Reading the interface of a minibinder against a WYL domain protein

The target is a WYL domain-containing protein from Eubacteriales, and the sequence used here may be just one domain of it. The site is a mostly helical surface near its N-terminus, with hydrophobic side chains bordered by charged ones.

Target sequence: MAKSCNQKLKILYLLELLRERSQDEQMVSMQEIIDFLEEKGIQAERKSIYDDMDALRYYGLDIRYNRKRPGGYYLVTERQPENAAKPKVQEPEHDQTDTDKENRKRLKLLCERSVQSFVEQQLGRVVNVKEKDENYVILTVEQSVDARFFGWLVSMEKKVKLIKPKKVTGAFRDYLKGIVKEYKE

Starting binder, 68 residues: NRSRWERFRRFFLDLRRDLERYFRRLYNRYKRRGDDRKAREALEEYRRLRRLLEREFESFFLYFFFYQ

The two are predicted to dock like this:
């Protein structure tokens, strides 16, 4: 039990505990972490827990230690890496502005009929629907092109494909190639 | 930074694989024994941890590519 795949999941249980305590604005001591992991069937030494915290910090989580009594670890609720200033992508004005309009583009999506209603609800600004065949439609949408949109496209897997304009499909392809390259090397 | 993204992606996918493998074996073991209660508990634990992992992946993905 102590040396099973459950040990490989230790960092997930640690993250869960830190997130849970952060929601309650509470800190967690090292002994509490050890006790929590033991409850999950994981025996862990302080060094391995420090290593997991360092890994989480490397990925952008801001885990700090409060030395005042009672001391403990806590996760700063704002997820920011060291170099994250205020995001440049802001909701600066309440009304649509030229800045917001500059990011919006008219896109064509090849969409399986099985997810058409879901996609229409999620994107909200479908300007045209064209039948392609028994299984697919082409949606024309007005949409901001940013990382959130690219992430959404990935979440739709093979059911939604961005087909136009070529500049945006090229950007998406380059985005994906960067991810794949990180993976192969 | 490509190296940092590569390490994160590897970390995430290894964890997802290990999470799925561990709980699939546990679930199947309990189902074979007829212990539906423990099988259900294993599935619930898997779902909770999978959701946590997916949330963290999405958050890091958006940060890394949105702020580049």
């Amino acid at each position: 039990m102590a040396k099973s795949c459950n040990q490989k999941l230790k960092i997930l249980y640690l993250l869960e505990l830190l997130r849970e305590r952060s929601q309650d604005e509470q800190m967690v001591s090292m002994q509490e972490i050890i006790d929590f992991l033991e409850e999950k069937g994981i025996q862990a030494e302080r060094k391995s827990i420090y290593d997991d915290m360092d890994a989480l910090r490397y990925y952008g989580l801001d885990i700090r230690y409060n030395r005042k009594r009672p001391g403990g670890y806590y996760l700063v609720t704002e997820r920011q890496p060291e170099n994250a200033a205020k995001p440049k992508v802001q909701e600066p004005e309440h009304d649509q502005t030229d800045t917001d309009k500059e990011n919006r583009k008219r896109l064509k999506l090849l969409c399986e009929r099985s997810v058409q209603s879901f996609v229409e609800q999620q994107l909200g600004r479908v300007v045209n629907v064209k039948e392609k065949d028994e299984n697919y439609v082409i949606l024309t949408v007005e949409q901001s092109v940013d990382a959130r949109f690219f992430g959404w496209l990935v979440s739709m897997e093979k059911k939604v494909k961005l087909i136009k304009p070529k500049k945006v499909t090229g950007a998406f392809r380059d985005y994906l190639k960067g991810i794949v390259k990180e993976y192969k090397e | 930074n490509r190296s940092r993204w590569e390490r994160f992606r590897r970390f995430f996918l290894d964890l997802r694989r290990d999470l799925e493998r561990y709980f699939r074996r546990l679930y199947n073991r309990y189902k074979r024994r007829g212990d539906d209660r423990k099988a259900r508990e294993a599935l619930e634990e898997y779902r909770r941890l999978r959701r946590l992992l997916e949330r963290e992946f999405e958050s890091f993905f958006l940060y890394f590519f949105f702020y580049q």

The binder meets the target with two helices. Helix 1 runs from the target's Y58 and Y59, past I11 and L12, to L9, N6 and C5. Helix 2 covers the target's Y13, L12 and L15 and forms salt bridges with its K40, E16 and R19. All structures and effects described here come from computer predictions of the complex and its interface, with nothing measured. Every mutation is in the binder, and each design is built on the best design so far and compared with it.

1. R7E/L52F/F61A. R7 in helix 1 hydrogen bonds to the target's Y58 and rests against it. In helix 2, L52 sits on the target's L12, L15 and E16, and F61 touches its G151. The combination is expected to enhance affinity, and all three mutations carry forward. The pose shifts, with E7 keeping both interactions with Y58 and A61 making no steady contact. F52 holds the leucine's partners and also reaches the target's R19. A larger ring covering more of this patch is a plausible reason, though its share cannot be separated from the other two changes.

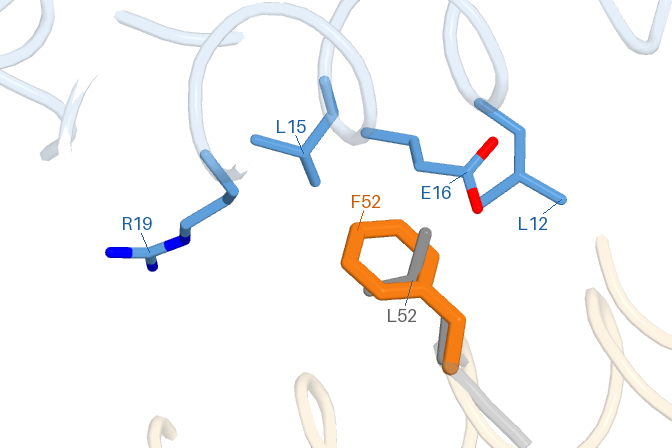
L52F beside the target's L12, L15, E16 and R19, with the old side chain in gray, the new one in orange and target residues in blue. Here and below, any dashes link polar atoms that lie close in one sampled model; the description keeps to bonds found in a majority of the models.

2. R4I/E45L/E54K. R4 lies against the target's Y58 and hydrogen bonds to its backbone. E45 in helix 2 hydrogen bonds to the target's Y13 and forms a salt bridge with its K40, while E54 has no regular partner. The predicted effect is strongly negative, and the design is dropped. The binder can no longer be placed with confidence, so there are no new contacts to read. Isoleucine and leucine side chains cannot make the polar bonds of R4 and E45, and either loss could matter.

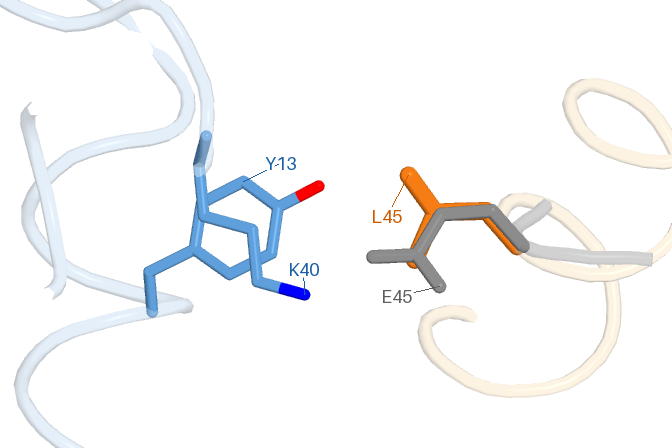
E45L overlaid on the earlier pose, near the target's Y13 and K40.

3. E45I/S59T. This again replaces the glutamate that bonds to the target's Y13 and K40, along with a helix 2 serine that makes no steady contact. The pair is predicted to impair binding severely and is not kept. No reliable pose emerges. Losing the carboxylate at 45 is the common thread with design 2, which makes it the leading suspect. Both new residues are also beta-branched, which tends to suit helices poorly.

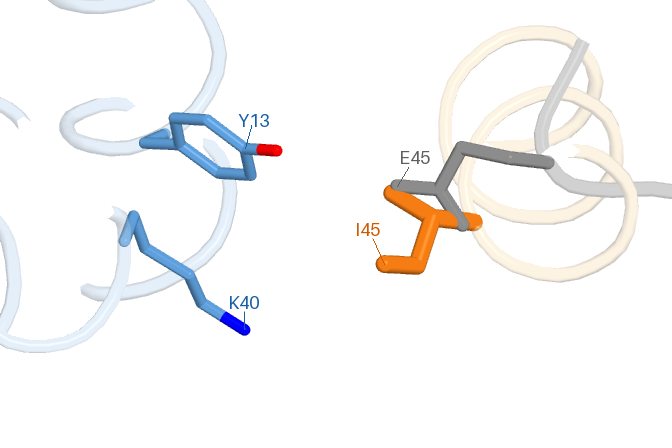
E45I with the target's Y13 and K40.

4. D18L/F66L. D18 in helix 1 leans on the target's K8, and F66, near the end of helix 2, has no steady contact in the best design so far. These mutations are expected to hurt, so neither stays. In the shifted pose L18 still meets K8, and L66 only grazes the target's F118, Q122 and S155. The binder even gains a hydrogen bond from Y22 to the target's N6, plus packing of E56 on the target's R19 and L62 on its F118. The contacts do not explain the decline.

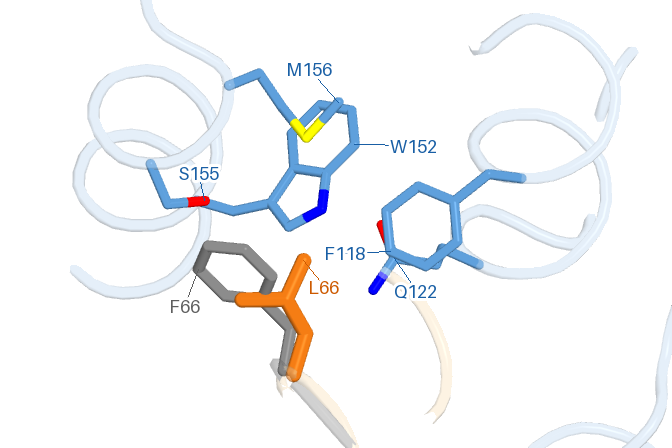
F66L with the target's F118, Q122, W152, S155 and M156.

5. F11L. F11, in helix 1, packs against both I11 and Y59 of the target. On its own, the change is computed to be unfavorable, and the phenylalanine stays. L11 keeps Y59 but misses I11, and as the pose moves the binder's L19 also comes off the target's L9. Leucine is still hydrophobic, so the likely problem is size and shape: it seems unable to span the two target residues as the ring does.

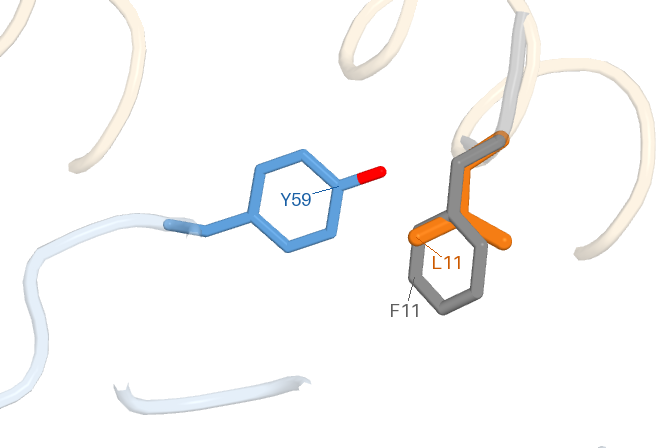
F11L next to the target's Y59.

6. L19R/E45I/Y67K. L19 in helix 1 sits on the target's L9 and L12, E45 bonds to its Y13 and K40, and Y67 at the binder's tail has no consistent contact. This set is expected to reduce affinity and is discarded. The pose is too uncertain to interpret. Arginine would bring a charge onto two leucines, close to the target's positive K8, but E45 is lost as well, so neither can be singled out.

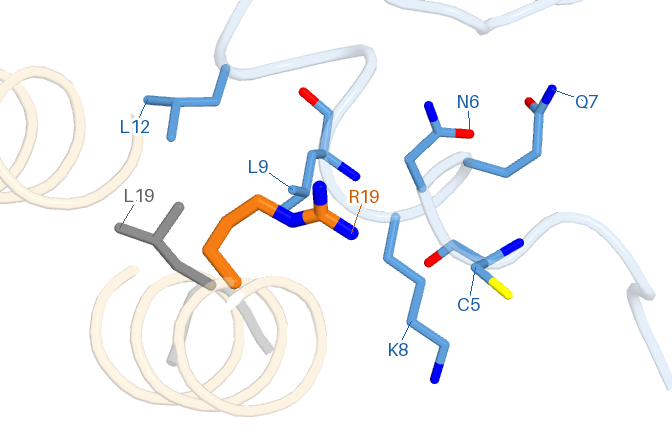
L19R overlaid on the earlier pose, with target residues including K8, L9 and L12.

7. F11E/F52Y. F11 spans the target's I11 and Y59, and F52 covers its L12, L15, E16 and R19. Together the mutations are expected to hurt badly, and both phenylalanines remain. The prediction gives no dependable placement. Since even leucine falls short at 11, burying a carboxylate there is probably costly. The added hydroxyl at 52 may contribute, but it is not tested alone.

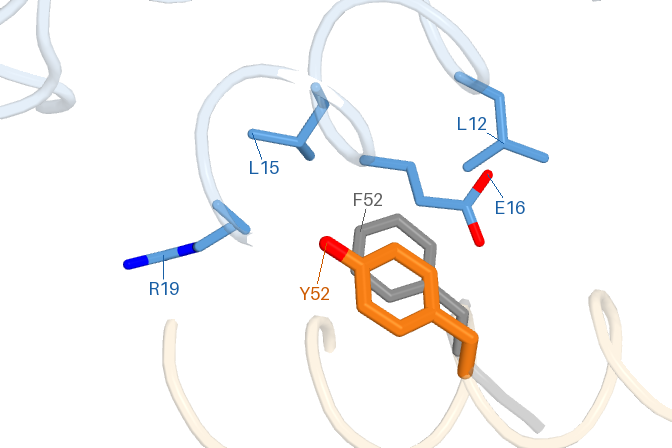
F52Y overlaid on the earlier pose, near the target's L12, L15, E16 and R19.

8. F11Y/E58F. The ring lying on the target's I11 and Y59 gains a hydroxyl, and E58, which makes no steady contact from helix 2, becomes aromatic. The predicted effect is negative, so the design is set aside. Y11 retains only Y59, and F58 finds no partner. The pose shifts, taking the binder's L49 and F52 off the target's L12. As in design 5, a change at 11 loses the target's I11 and loosens packing elsewhere, which suggests a snug, nonpolar fit there, although E58F may play a part.

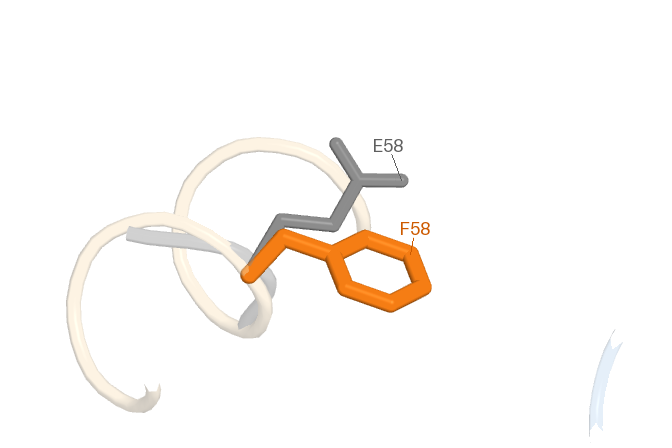
E58F, with no target residue close enough to be drawn.

9. F52M/F60L. Both rings belong to helix 2, with F52 on the target's L12, L15, E16 and R19 and F60 on its Y59. Replacing them is predicted to impair binding, and neither mutation is kept. M52 no longer reaches R19, and L60 only brushes Y59. In the altered pose the binder's F11 leaves the target's I11, while L49 and L53 leave its L12. Smaller side chains appear to weaken packing across the hydrophobic center.

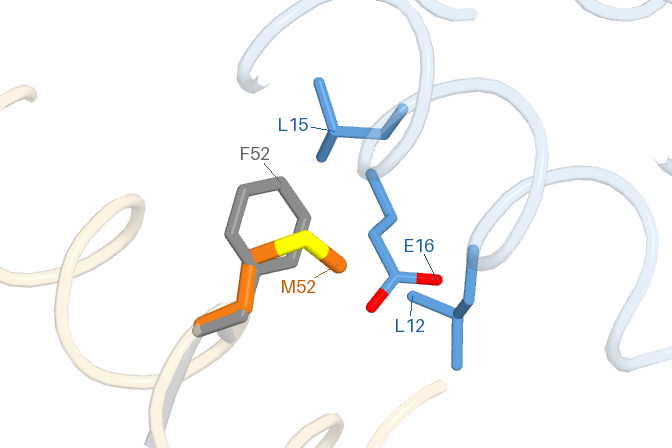
F52M with the target's L12, L15 and E16.

10. E7I/F23S/E56K. E7 hydrogen bonds to and packs against the target's Y58, and F23 in helix 1 touches its L9. E56 in helix 2 rests on the target's L15 and forms a salt bridge with its R19. The result is computed to be highly unfavorable and is dropped. With no trustworthy pose, the reasons rest on chemistry: I7 cannot make the side-chain hydrogen bond, S23 gives up hydrophobic bulk, and K56 would face R19 with a like charge. Any of these might be responsible.

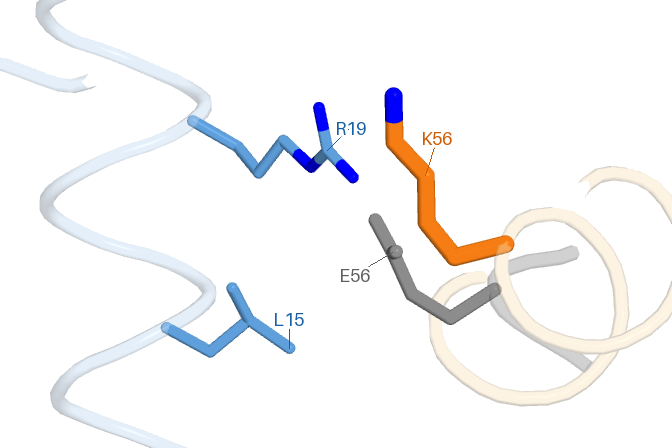
E56K overlaid on the earlier pose, near the target's L15 and R19.

11. E7Q/F60L. E7 bonds to and lies against the target's Y58, and F60 sits on its Y59. Predicted affinity is essentially unchanged, and the best design so far stands. Q7 keeps the hydrogen bond without the packing, L60 barely reaches Y59, and the shifted pose lets the binder's E56 pack on the target's R19. Position 7 apparently does not need a charge. The tolerance of F60L here also points to F52M as the costlier change in design 9, unless E7Q is compensating.

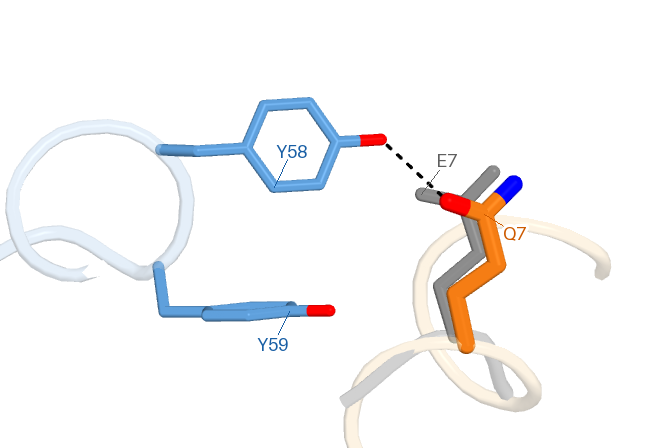
E7Q with the target's Y58 and Y59.

12. R4K/Y63N. R4 packs on the target's Y58 and hydrogen bonds to its backbone, while Y63, late in helix 2, now has no steady contact. The pair is expected to help, and both mutations carry forward. K4 preserves the arginine's interactions, and N63 stays clear of the target. The pose shifts and the binder's E56 gains packing on the target's R19. That contact also appears in designs 4 and 11, however, so it does not account for the gain by itself.

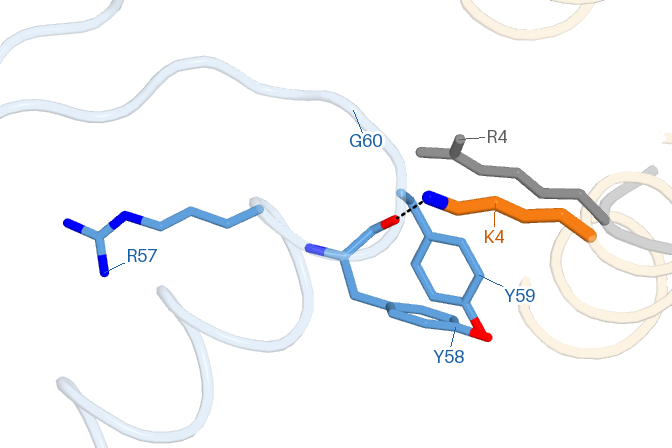
R4K with the target's R57, Y58, Y59 and G60.

13. L53G/Y67W. L53 in helix 2 packs on the target's L12, and Y67 has no regular partner. This design is expected to reduce affinity sharply and is not kept. Its placement on the target is unreliable. Glycine removes a hydrophobic contact and tends to destabilize the middle of a helix, making L53G the likelier cause, though the tryptophan cannot be ruled out.

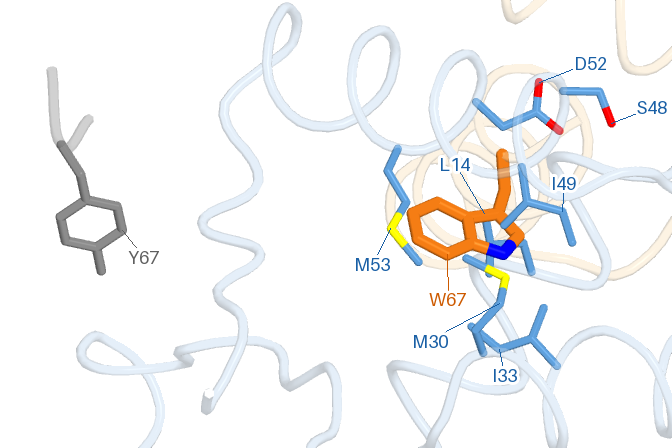
Y67W overlaid on the earlier pose, with target residues including L14, M30, I33, I49 and M53.

14. S59R. In the best design so far, S59 just skims the target's R19 and Q80. This single mutation is predicted to improve binding and is carried forward. The pose shifts, and the only notable feature of R59 is its closeness to the target's R19, a like charge, so the contacts offer no explanation. Arginine favors helices more than serine does, which might steady helix 2, but that is a guess.

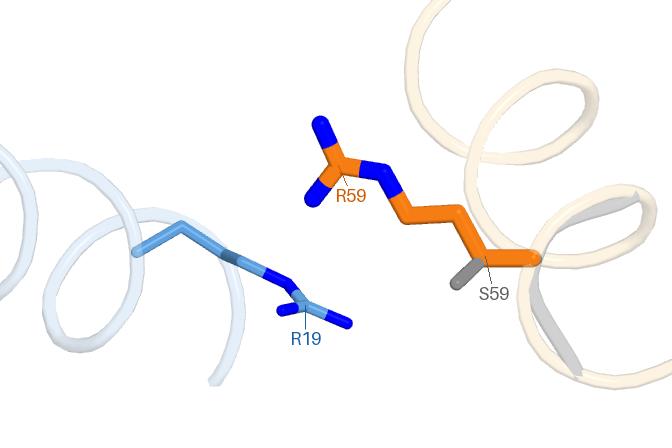
S59R beside the target's R19.

15. E7D/D18A. In helix 1, E7 hydrogen bonds to and packs on the target's Y58, and D18 lies against its K8. The predicted effect is positive, and both mutations are kept. D7 makes the same interactions with a shorter side chain, and A18 still touches K8. With contacts unchanged, the cause is unclear. Alanine may stabilize the helix, but helix-friendly leucine at 18 is part of the unfavorable design 4, so small size or E7D could matter too.

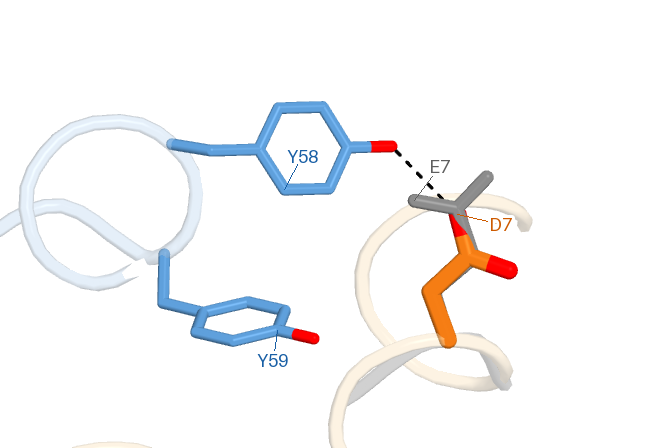
E7D with the target's Y58 and Y59.

16. L19I/F57K. L19 packs on the target's L9, and F57 in helix 2 has no steady contact. The changes are computed to be about neutral and are not adopted. I19 keeps L9, and in a shifted pose K57 touches the target's Q121 while the binder's D7 gains a backbone hydrogen bond with the target's Y59. Position 19 seems to accept a similar hydrophobic residue, and the added contacts bring no net predicted benefit.

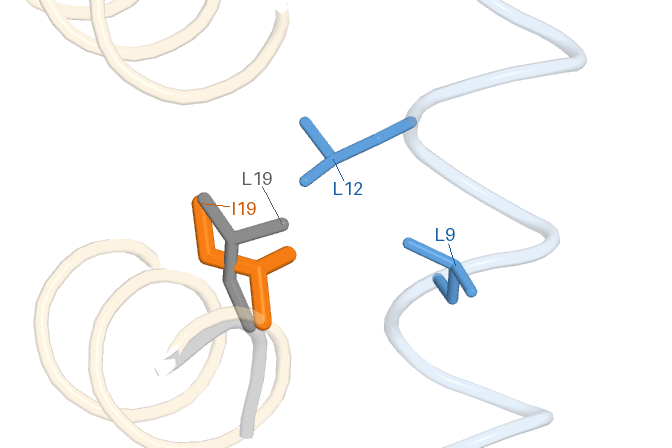
L19I near the target's L9 and L12.

The best overall is design 15, which carries R4K/R7D/D18A/L52F/S59R/F61A/Y63N relative to the start. Its interface is modelled with confidence, and it is predicted to bind much better than the starting design.

Final binder: NRSKWEDFRRFFLDLRRALERYFRRLYNRYKRRGDDRKAREALEEYRRLRRFLEREFERFALNFFFYQ

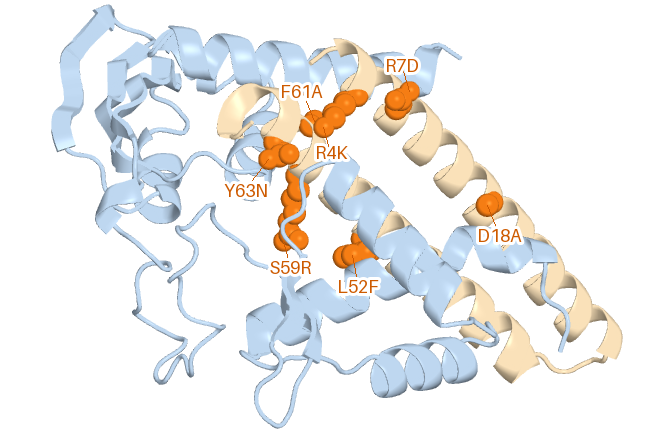
The final complex, with the target in pale blue, the binder in pale orange and the side chains that differ from the start as orange spheres.

For this target, the predictions favor a well-filled hydrophobic center. Binder F11 spans the target's I11 and Y59, and F52 covers its L12, L15, E16 and R19. Around them, binder L15, L19, Y22, L49 and L53 cover the target's L9, L12 and Y13, while F8, F60 and F64 gather on its Y59. Phenylalanine is the preferred residue tried at 11 and 52, with the firmer evidence at 11. Positions 19 and 60 appear more forgiving of other hydrophobic side chains.

At the rim, the predictions favor matched polar groups: binder E45 for the target's Y13 and K40, E56 for its R19, R48 for its E16, and a hydrogen-bonding residue such as D7, alongside K4, for its Y58. The binder's A18 and R59 belong to the best design, though their contacts do not show why. They argue against hydrophobic replacements for E45, charges in the hydrophobic center, a reversed charge at 56 and glycine at 53, bearing in mind that each of these is tested only together with other mutations.